Side-chain swaps in an antibody Fv directed against a phasin

The target was a phasin from Hyphomicrobiales, or possibly one domain of it. The site was a helical surface on which hydrophobic side chains lay among charged ones, many of them acidic. All structures, and all gains, losses and neutral effects, were estimated by computation rather than measured.

Target sequence: MADKTAFEIPEPMRTFADKSVDQAKKAFDDFMTATVKAIDKAETSAKSLQSGTQDLNRQAIGFVEENVAATFEFAQKLVRAKTIEEFGELQKEFLAKQAEAVRGQSQNLTEMMGRVASDAATKAKG

Starting Fv: VH: QVQLVQSGAEVKKPGASVKVSCKASGYVSFLAYFHWVRQAPGQGLEWMGWIQYGLGKTNFAQIFQGRVTLTRDTSISTAYMDLNRLKSDDTAVYYCARDSKKYSSRSYSRLAVWGAGTTVTVSS VL: DIQMTQSPSSLSASVGDRVTITCQASQDISDYLNWYQQQPGKAPKLLIYDASKLQTGVPSRFSGSGSGTDFTFTISSLQPEDIGTYYCQQSYDPLTFGGGTKLEIK

Predicted starting complex, target first:
């Protein structure tokens, strides 16, 4: 046998990949902190008509956050996988999970946008 | 499902401080709020305050102002409650609770997920 | 401070009974009111939010109504597992619990 293991990544490469994922997570956390700060500031001055729009924005940002968090979780699992079978199963699980998540998120946002538009039209006529 | 795991029971003397931790089992949104609620033996629920997880911004019930400190560590998905200058009437079960994941301007005040509680006993 | 007054403080009822608990706020809180159940030795559980909306996974025999200052919580047909203490909670400014209603089964 030319290889004693089915799949092996050199330890320095695993350490570098793991550190790179951690750095990207930290950068995303900083971005989310800035985003939440901007939402908080904008919402202290919002009118009641804009409250439905604020809820829509919060939901959209929450879905982006969920998708990015799932992607980092997936990346960490891939870095630590030890077999090609593990790589394949992790990829398959992630793609199925994210396809379902995105479908549900799209439906939720579409419903919320319809409610915001309907509420705005009612207030403009009333 | 998200679970909140609280630190173990504490026995303290009057004048001491206690720090209770609340660790989430998964990723915590930076939009989330953690609440702390206590319950003395045989009594009702008493809200202590909240911490906004992403910013660390806090709000306290007036009677706890100056005695309670709320913090969090986003790297380990954990919120903390510190209560100082303990008195015997601080003997209670201390709960952490989280808002719902609906990401709305009103959802932060809906305590949808609760820890099992941490018993703090203050006696001489 | 917004005070929340629950009535009654305790209640005994039989399985199958309709149970009604009321909560009164010291000021207008619109529909910013939630209801919780706490079984003995357990953490509270959210049942109703925004006065009348049923939390996911909560049986439909639980309901809530009201707006402004007067709120009602109803169990349409009491079950043995509904034993516990029920709390209302305002979320208008910033957060206050009612005194609780202890529900016992006859």
């Amino acid at each position: 046998m030319a290889d004693k293991t089915a799949f092996e990544i050199p330890e320095p490469m695993r350490t570098f990949a793991d550190k790179s994922v951690d750095q990207a997570k930290k950068a995303f956390d900083d971005f989310m902190t800035a985003t939440v700060k901007a939402i908080d500031k904008a919402e202290t001055s919002a009118k009641s008509l804009q409250s439905g729009t604020q809820d829509l924005n919060r939901q959209a940002i929450g879905f982006v956050e969920e998708n990015v968090a799932a992607t980092f979780e997936f990346a960490q699992k891939l870095v630590r996988a030890k077999t090609i079978e593990e790589f394949g199963e992790l990829q398959k699980e992630f793609l199925a999970k994210q396809a379902e998540a995105v479908r549900g998120q799209s439906q939720n946002l579409t419903e919320m946008m319809g409610r915001v538009a309907s509420d705005a039209a009612t207030k403009a006529k009333g | 499902q998200v679970q909140l795991v609280q630190s173990g029971a504490e026995v303290k003397k009057p004048g001491a401080s206690v720090k209770v931790s609340c660790k989430a089992s998964g990723y915590v949104s930076f939009l989330a709020y953690f609440h702390w609620v206590r319950q003395a033996p045989g009594q009702g629920l008493e809200w202590m305050g909240w911490i906004q997880y992403g910013l660390g911004k806090t709000n306290f019930a007036q009677i706890f102002q100056g005695r309670v400190t709320l913090t969090r560590d986003t790297s380990i998905s954990t919120a903390y409650m510190d209560l100082n200058r303990l008195k015997s009437d601080d003997t209670a079960v201390y709960y952490c609770a989280r808002d719902s994941k609906k990401y709305s301007s009103r959802s932060y005040s809906r305590l949808a997920v609760w820890g099992a509680g941490t018993t703090v006993t203050v006696s001489s | 401070d917004i005070q929340m007054t629950q009535s009654p403080s305790s209640l005994s009822a039989s399985v199958g009974d309709r149970v009604t608990i009321t909560c009164q706020a010291s000021q207008d809180i619109s529909d910013y009111l939630n209801w919780y159940q706490q079984q003995p030795g357990k953490a509270p559980k959210l049942l109703i939010y925004d006065a009348s909306k049923l939390q996911t996974g909560v049986p439909s025999r639980f309901s809530g109504s009201g707006s402004g200052t007067d709120f009602t919580f109803t169990i349409s047909s009491l079950q043995p597992e509904d034993i516990g203490t029920y709390y209302c909670q305002q979320s208008y400014d910033p957060l206050t619990f009612g005194g609780g209603t202890k529900l016992e089964i006859k």

Numbering is sequential along each chain. In the starting model, CDR-H1 of VH met target Asp29, Met32, Val36, Glu65 and Ala69, CDR-H2 met Val36, Lys37 and Asp40, and CDR-H3 met Asp55, Gln59, Gly62 and Glu66. VL made no notable contact. Each step applied one swap to the best design so far, termed the parent.

The first step, VH leucine 31 to phenylalanine, was computed to give much weaker binding. This CDR-H1 leucine had rested against target Val36, whereas the variant could not be placed reliably. The rigid ring was perhaps too bulky for the space.

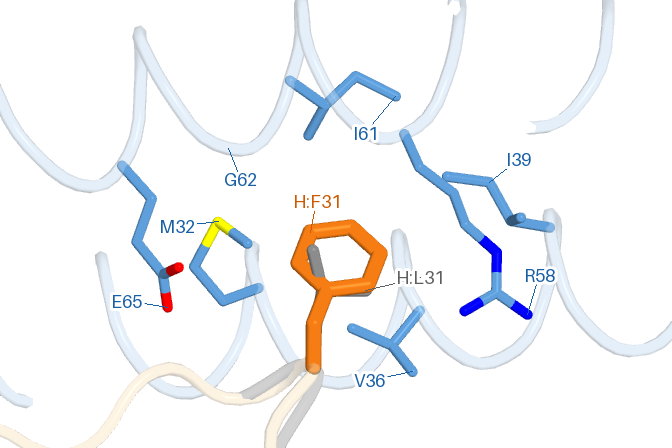
VH leucine 31 to phenylalanine near target Val36 and Ile61, with the old side chain in gray, the new in orange and target residues in blue. The close-ups each come from a single predicted structure, whose polar contacts are dashed; the text counts only contacts that most of the models share.

Changing VH phenylalanine 30 to proline presumably made the binder far inferior to the parent. Phe30, in CDR-H1, had lain against target Asp29 and Met32 and formed a backbone hydrogen bond to Glu65. No dependable pose emerged with proline, which lacks both the ring's aromatic surface and a backbone amide hydrogen.

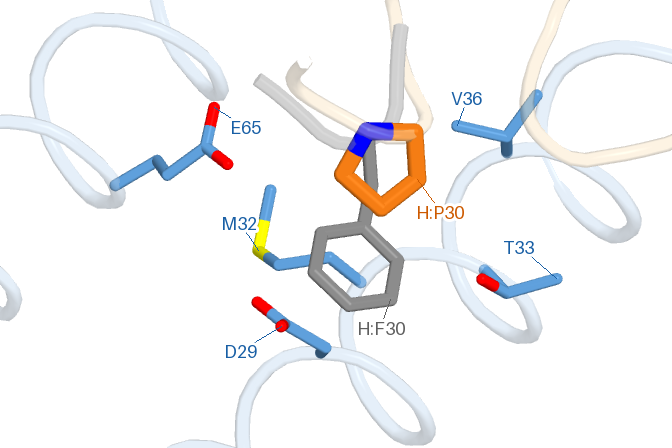
VH phenylalanine 30 to proline, with target Asp29, Met32 and Glu65.

In predicted binding, the VH tyrosine 27 to glutamate variant was severely impaired. The CDR-H1 tyrosine had hydrogen-bonded to target Glu65 and leaned on it and Ala69. The variant's position was uncertain, but a carboxylate beside Glu65 would probably be repelled.

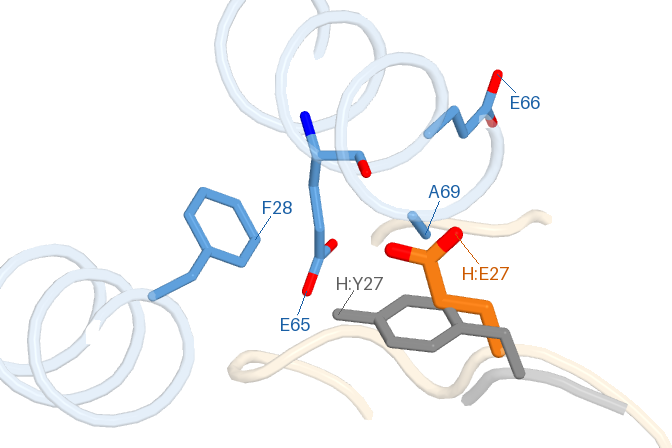
VH tyrosine 27 to glutamate, laid onto the parent's pose, with target Glu65, Glu66 and Ala69.

With VH leucine 31 changed to tyrosine, the modelled complex was far less stable. The leucine's contact with target Val36 again gave way to an unresolved pose. Both aromatics having fared alike, ring size or shape seemed a likelier cause than the hydroxyl.

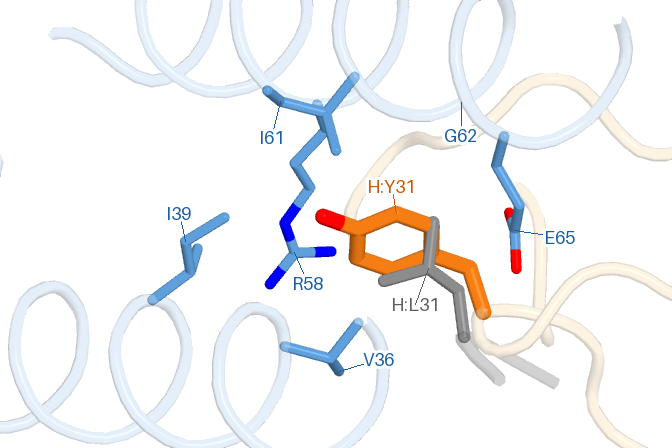
VH leucine 31 to tyrosine, with target Val36, Ile39 and Ile61.

The predicted consequence of VH tyrosine 27 to alanine was greatly weakened binding, with no credible pose. A methyl group could neither hydrogen-bond to target Glu65 nor replace the ring's surface. Repulsion alone therefore seemed insufficient to explain this position, which apparently needed to engage the target.

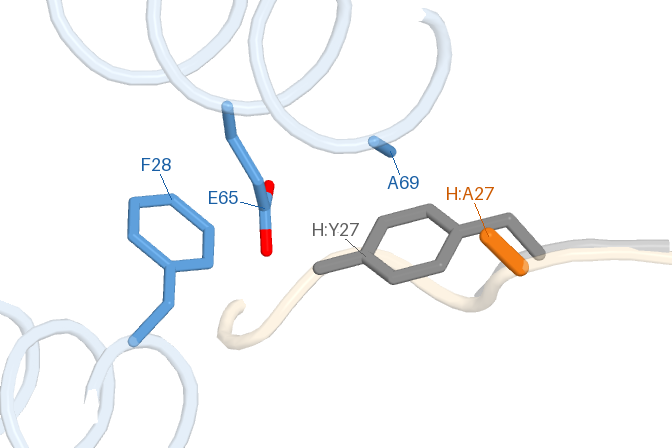
VH tyrosine 27 to alanine, laid onto the parent's pose, with target Glu65 and Ala69.

When VH serine 105 was changed to asparagine, predicted affinity fell steeply. This CDR-H3 serine had held target Asp55 through backbone and side-chain hydrogen bonds. Asparagine can also donate such bonds, but the variant found no settled pose, so the short hydroxyl's geometry may have mattered.

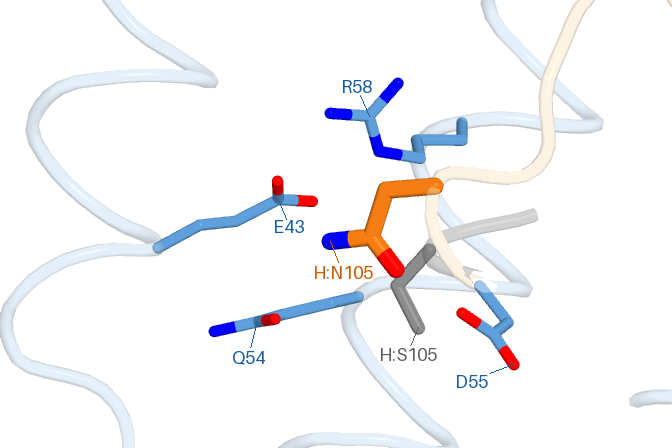
VH serine 105 to asparagine, laid onto the parent's pose, with target Asp55 and Arg58.

For VH glycine 54 to leucine, the computation gave much weaker binding and no trustworthy placement. The CDR-H2 glycine had only grazed target Thr33. Leucine may have crowded the helix or strained a loop conformation that depended on glycine.

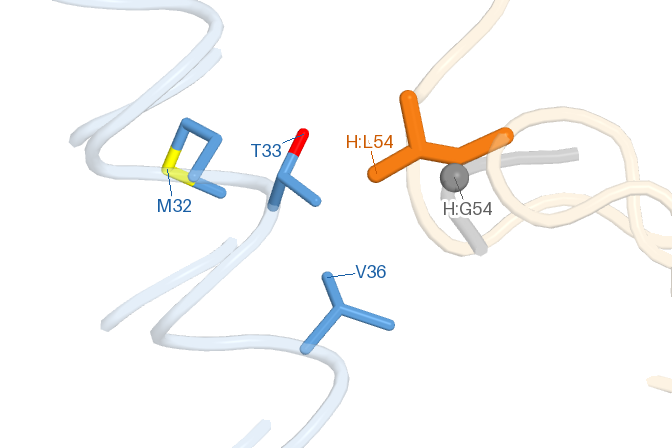
VH glycine 54 to leucine, with target Met32, Thr33 and Val36.

Swapping VH leucine 55 to tyrosine presumably left binding on par with the parent. The tyrosine kept this CDR-H2 position's contacts with target Val36, Lys37 and Asp40 and added a hydrogen bond to Asp40. Elsewhere, the VH Gly54 backbone bonded to target Thr33, and VH Tyr103 reached target Phe63. These additions brought no clear benefit, and the swap was not retained.

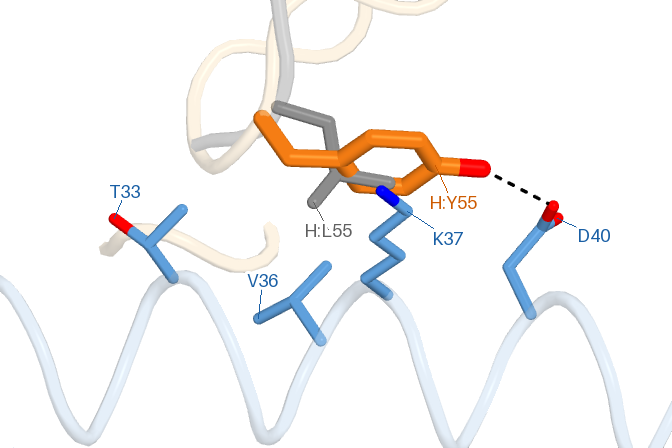
VH leucine 55 to tyrosine, with target Val36, Lys37 and Asp40.

The VH phenylalanine 30 to serine variant was badly impaired in predicted binding and could not be positioned with confidence. Unlike proline, serine retained the amide hydrogen, yet it fared similarly. The common loss was the ring against target Asp29 and Met32, suggesting that this packing was important.

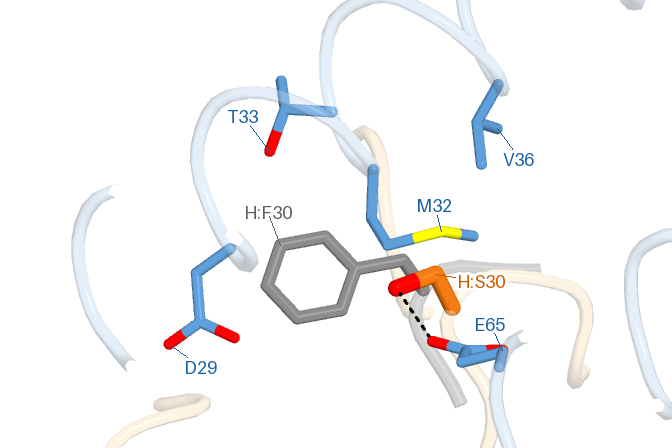
VH phenylalanine 30 to serine, with target Asp29, Met32 and Glu65.

With VH leucine 55 changed to isoleucine, the complex was predicted to be more stable. Both residues touched target Val36, Lys37 and Asp40, so the contacts did not explain the gain. Since tyrosine had been neutral, the beta-branched shape may have mattered more than size. This variant became the parent.

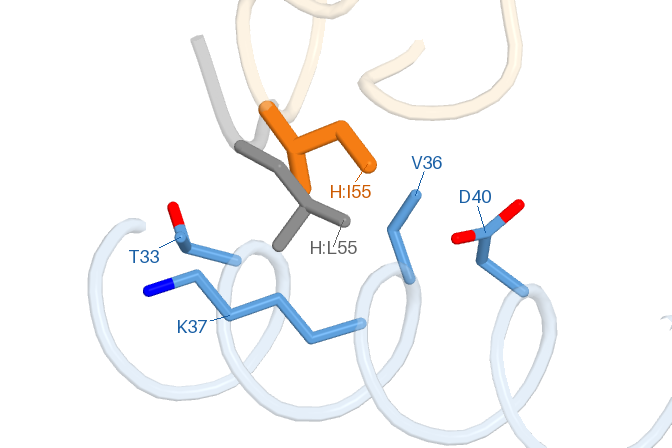
VH leucine 55 to isoleucine, with target Val36, Lys37 and Asp40.

The computed effect of VH serine 29 to arginine was sharply weakened binding. The CDR-H1 serine had hydrogen-bonded to target Glu65, while the arginine variant yielded no reliable pose. Its charge was complementary, but its length may have been unsuited to so close a partner.

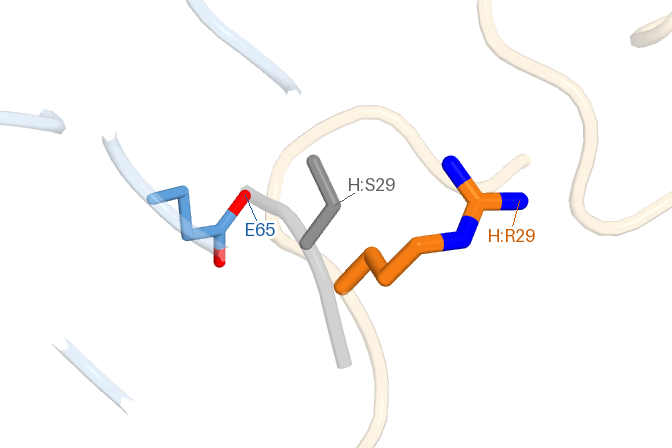
VH serine 29 to arginine, with target Glu65.

When VH serine 104 was changed to aspartate, predicted affinity was roughly preserved. Old and new residues at this CDR-H3 position both lay against target Asp55. The added negative charge carried no evident penalty, perhaps because it remained exposed to solvent. The parent kept its serine.

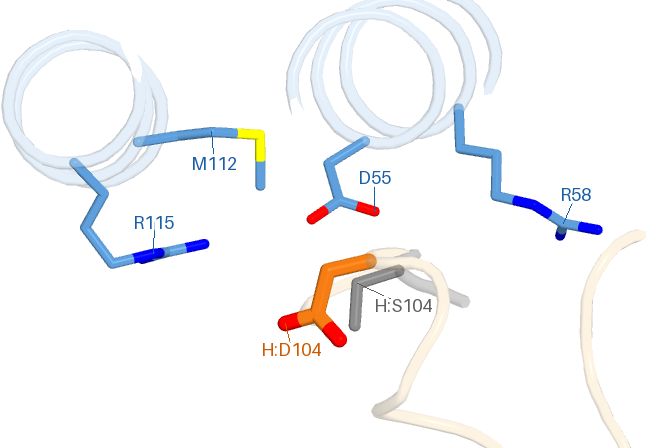
VH serine 104 to aspartate, with target Asp55, Arg58 and Arg115.

Tighter binding was computed for VH tyrosine 27 to arginine. The tyrosine's hydrogen bond to target Glu65 and contact with Ala69 gave way to salt bridges with Asp29 and Glu65, while packing against Glu65 persisted. A long, cationic hydrogen-bond donor plausibly suited this acidic patch, consistent with the losses for glutamate and alanine. The swap joined VH Ile55 in the parent.

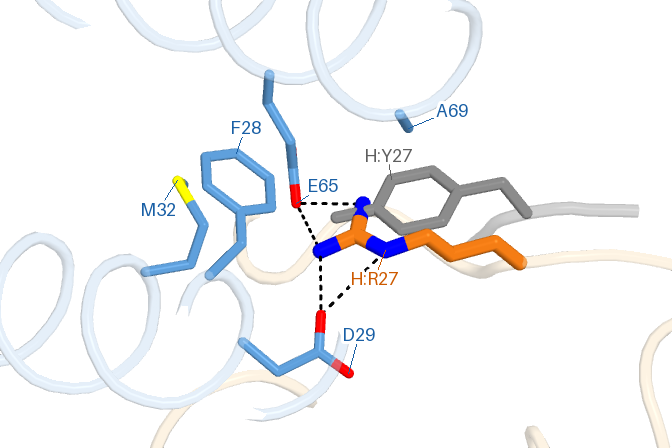
VH tyrosine 27 to arginine, with target Asp29, Glu65 and Ala69.

Changing VH serine 104 to arginine presumably made the binder superior to the parent, and the swap was kept. Like serine, arginine rested against target Asp55, and no salt bridge appeared. The contacts left the gain unexplained. As aspartate had been neutral, the longer side chain may have mattered as much as its charge.

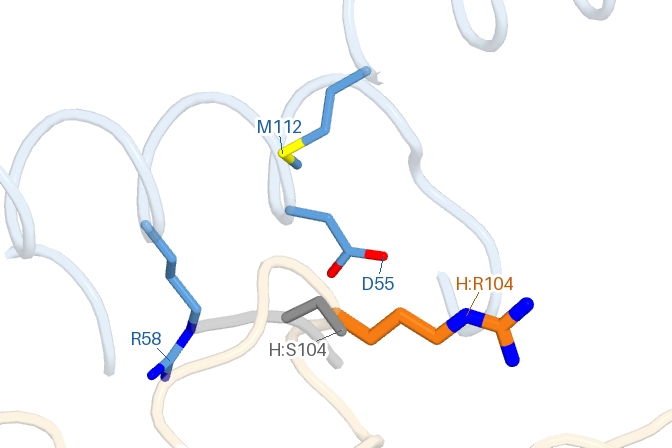
VH serine 104 to arginine, with target Asp55, Arg58 and Met112.

The best design thus carried Arg27, Ile55 and Arg104 in VH, with VL unaltered. It was predicted to bind far better than the starting Fv, although its modelled interface was only moderately certain.

Final Fv: VH: QVQLVQSGAEVKKPGASVKVSCKASGRVSFLAYFHWVRQAPGQGLEWMGWIQYGIGKTNFAQIFQGRVTLTRDTSISTAYMDLNRLKSDDTAVYYCARDSKKYRSRSYSRLAVWGAGTTVTVSS VL: DIQMTQSPSSLSASVGDRVTITCQASQDISDYLNWYQQQPGKAPKLLIYDASKLQTGVPSRFSGSGSGTDFTFTISSLQPEDIGTYYCQQSYDPLTFGGGTKLEIK

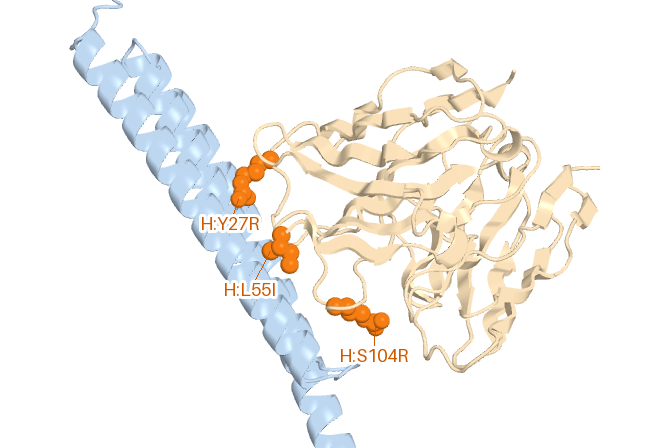
The final complex, with the target in pale blue, the binder in pale orange and side chains differing from the start as orange spheres.

Overall, the predictions favored a binder that met the target's acidic residues with well-placed donors and its hydrophobic ones with closely fitting side chains. In CDR-H1, this meant arginine at VH 27 for target Asp29 and Glu65, a small hydroxyl at VH 29 for Glu65, phenylalanine at VH 30 against Met32, and leucine at VH 31 against Val36 and Ile61. In CDR-H2, it meant glycine at VH 54 and isoleucine at VH 55. In CDR-H3, it meant arginine at VH 104 and serine at VH 105, both at target Asp55. VH Lys57, salt-bridged to target Asp40, and VH Tyr103, against target Gln59, also supported the interface but were never varied.

The predictions disfavored an acidic or very short side chain at VH 27, loss of the ring at VH 30, aromatics at VH 31, and the larger residues tried at VH 29, 54 and 105. Positive charge near an acidic residue was not enough by itself, and appeared to help only where the side chain had room.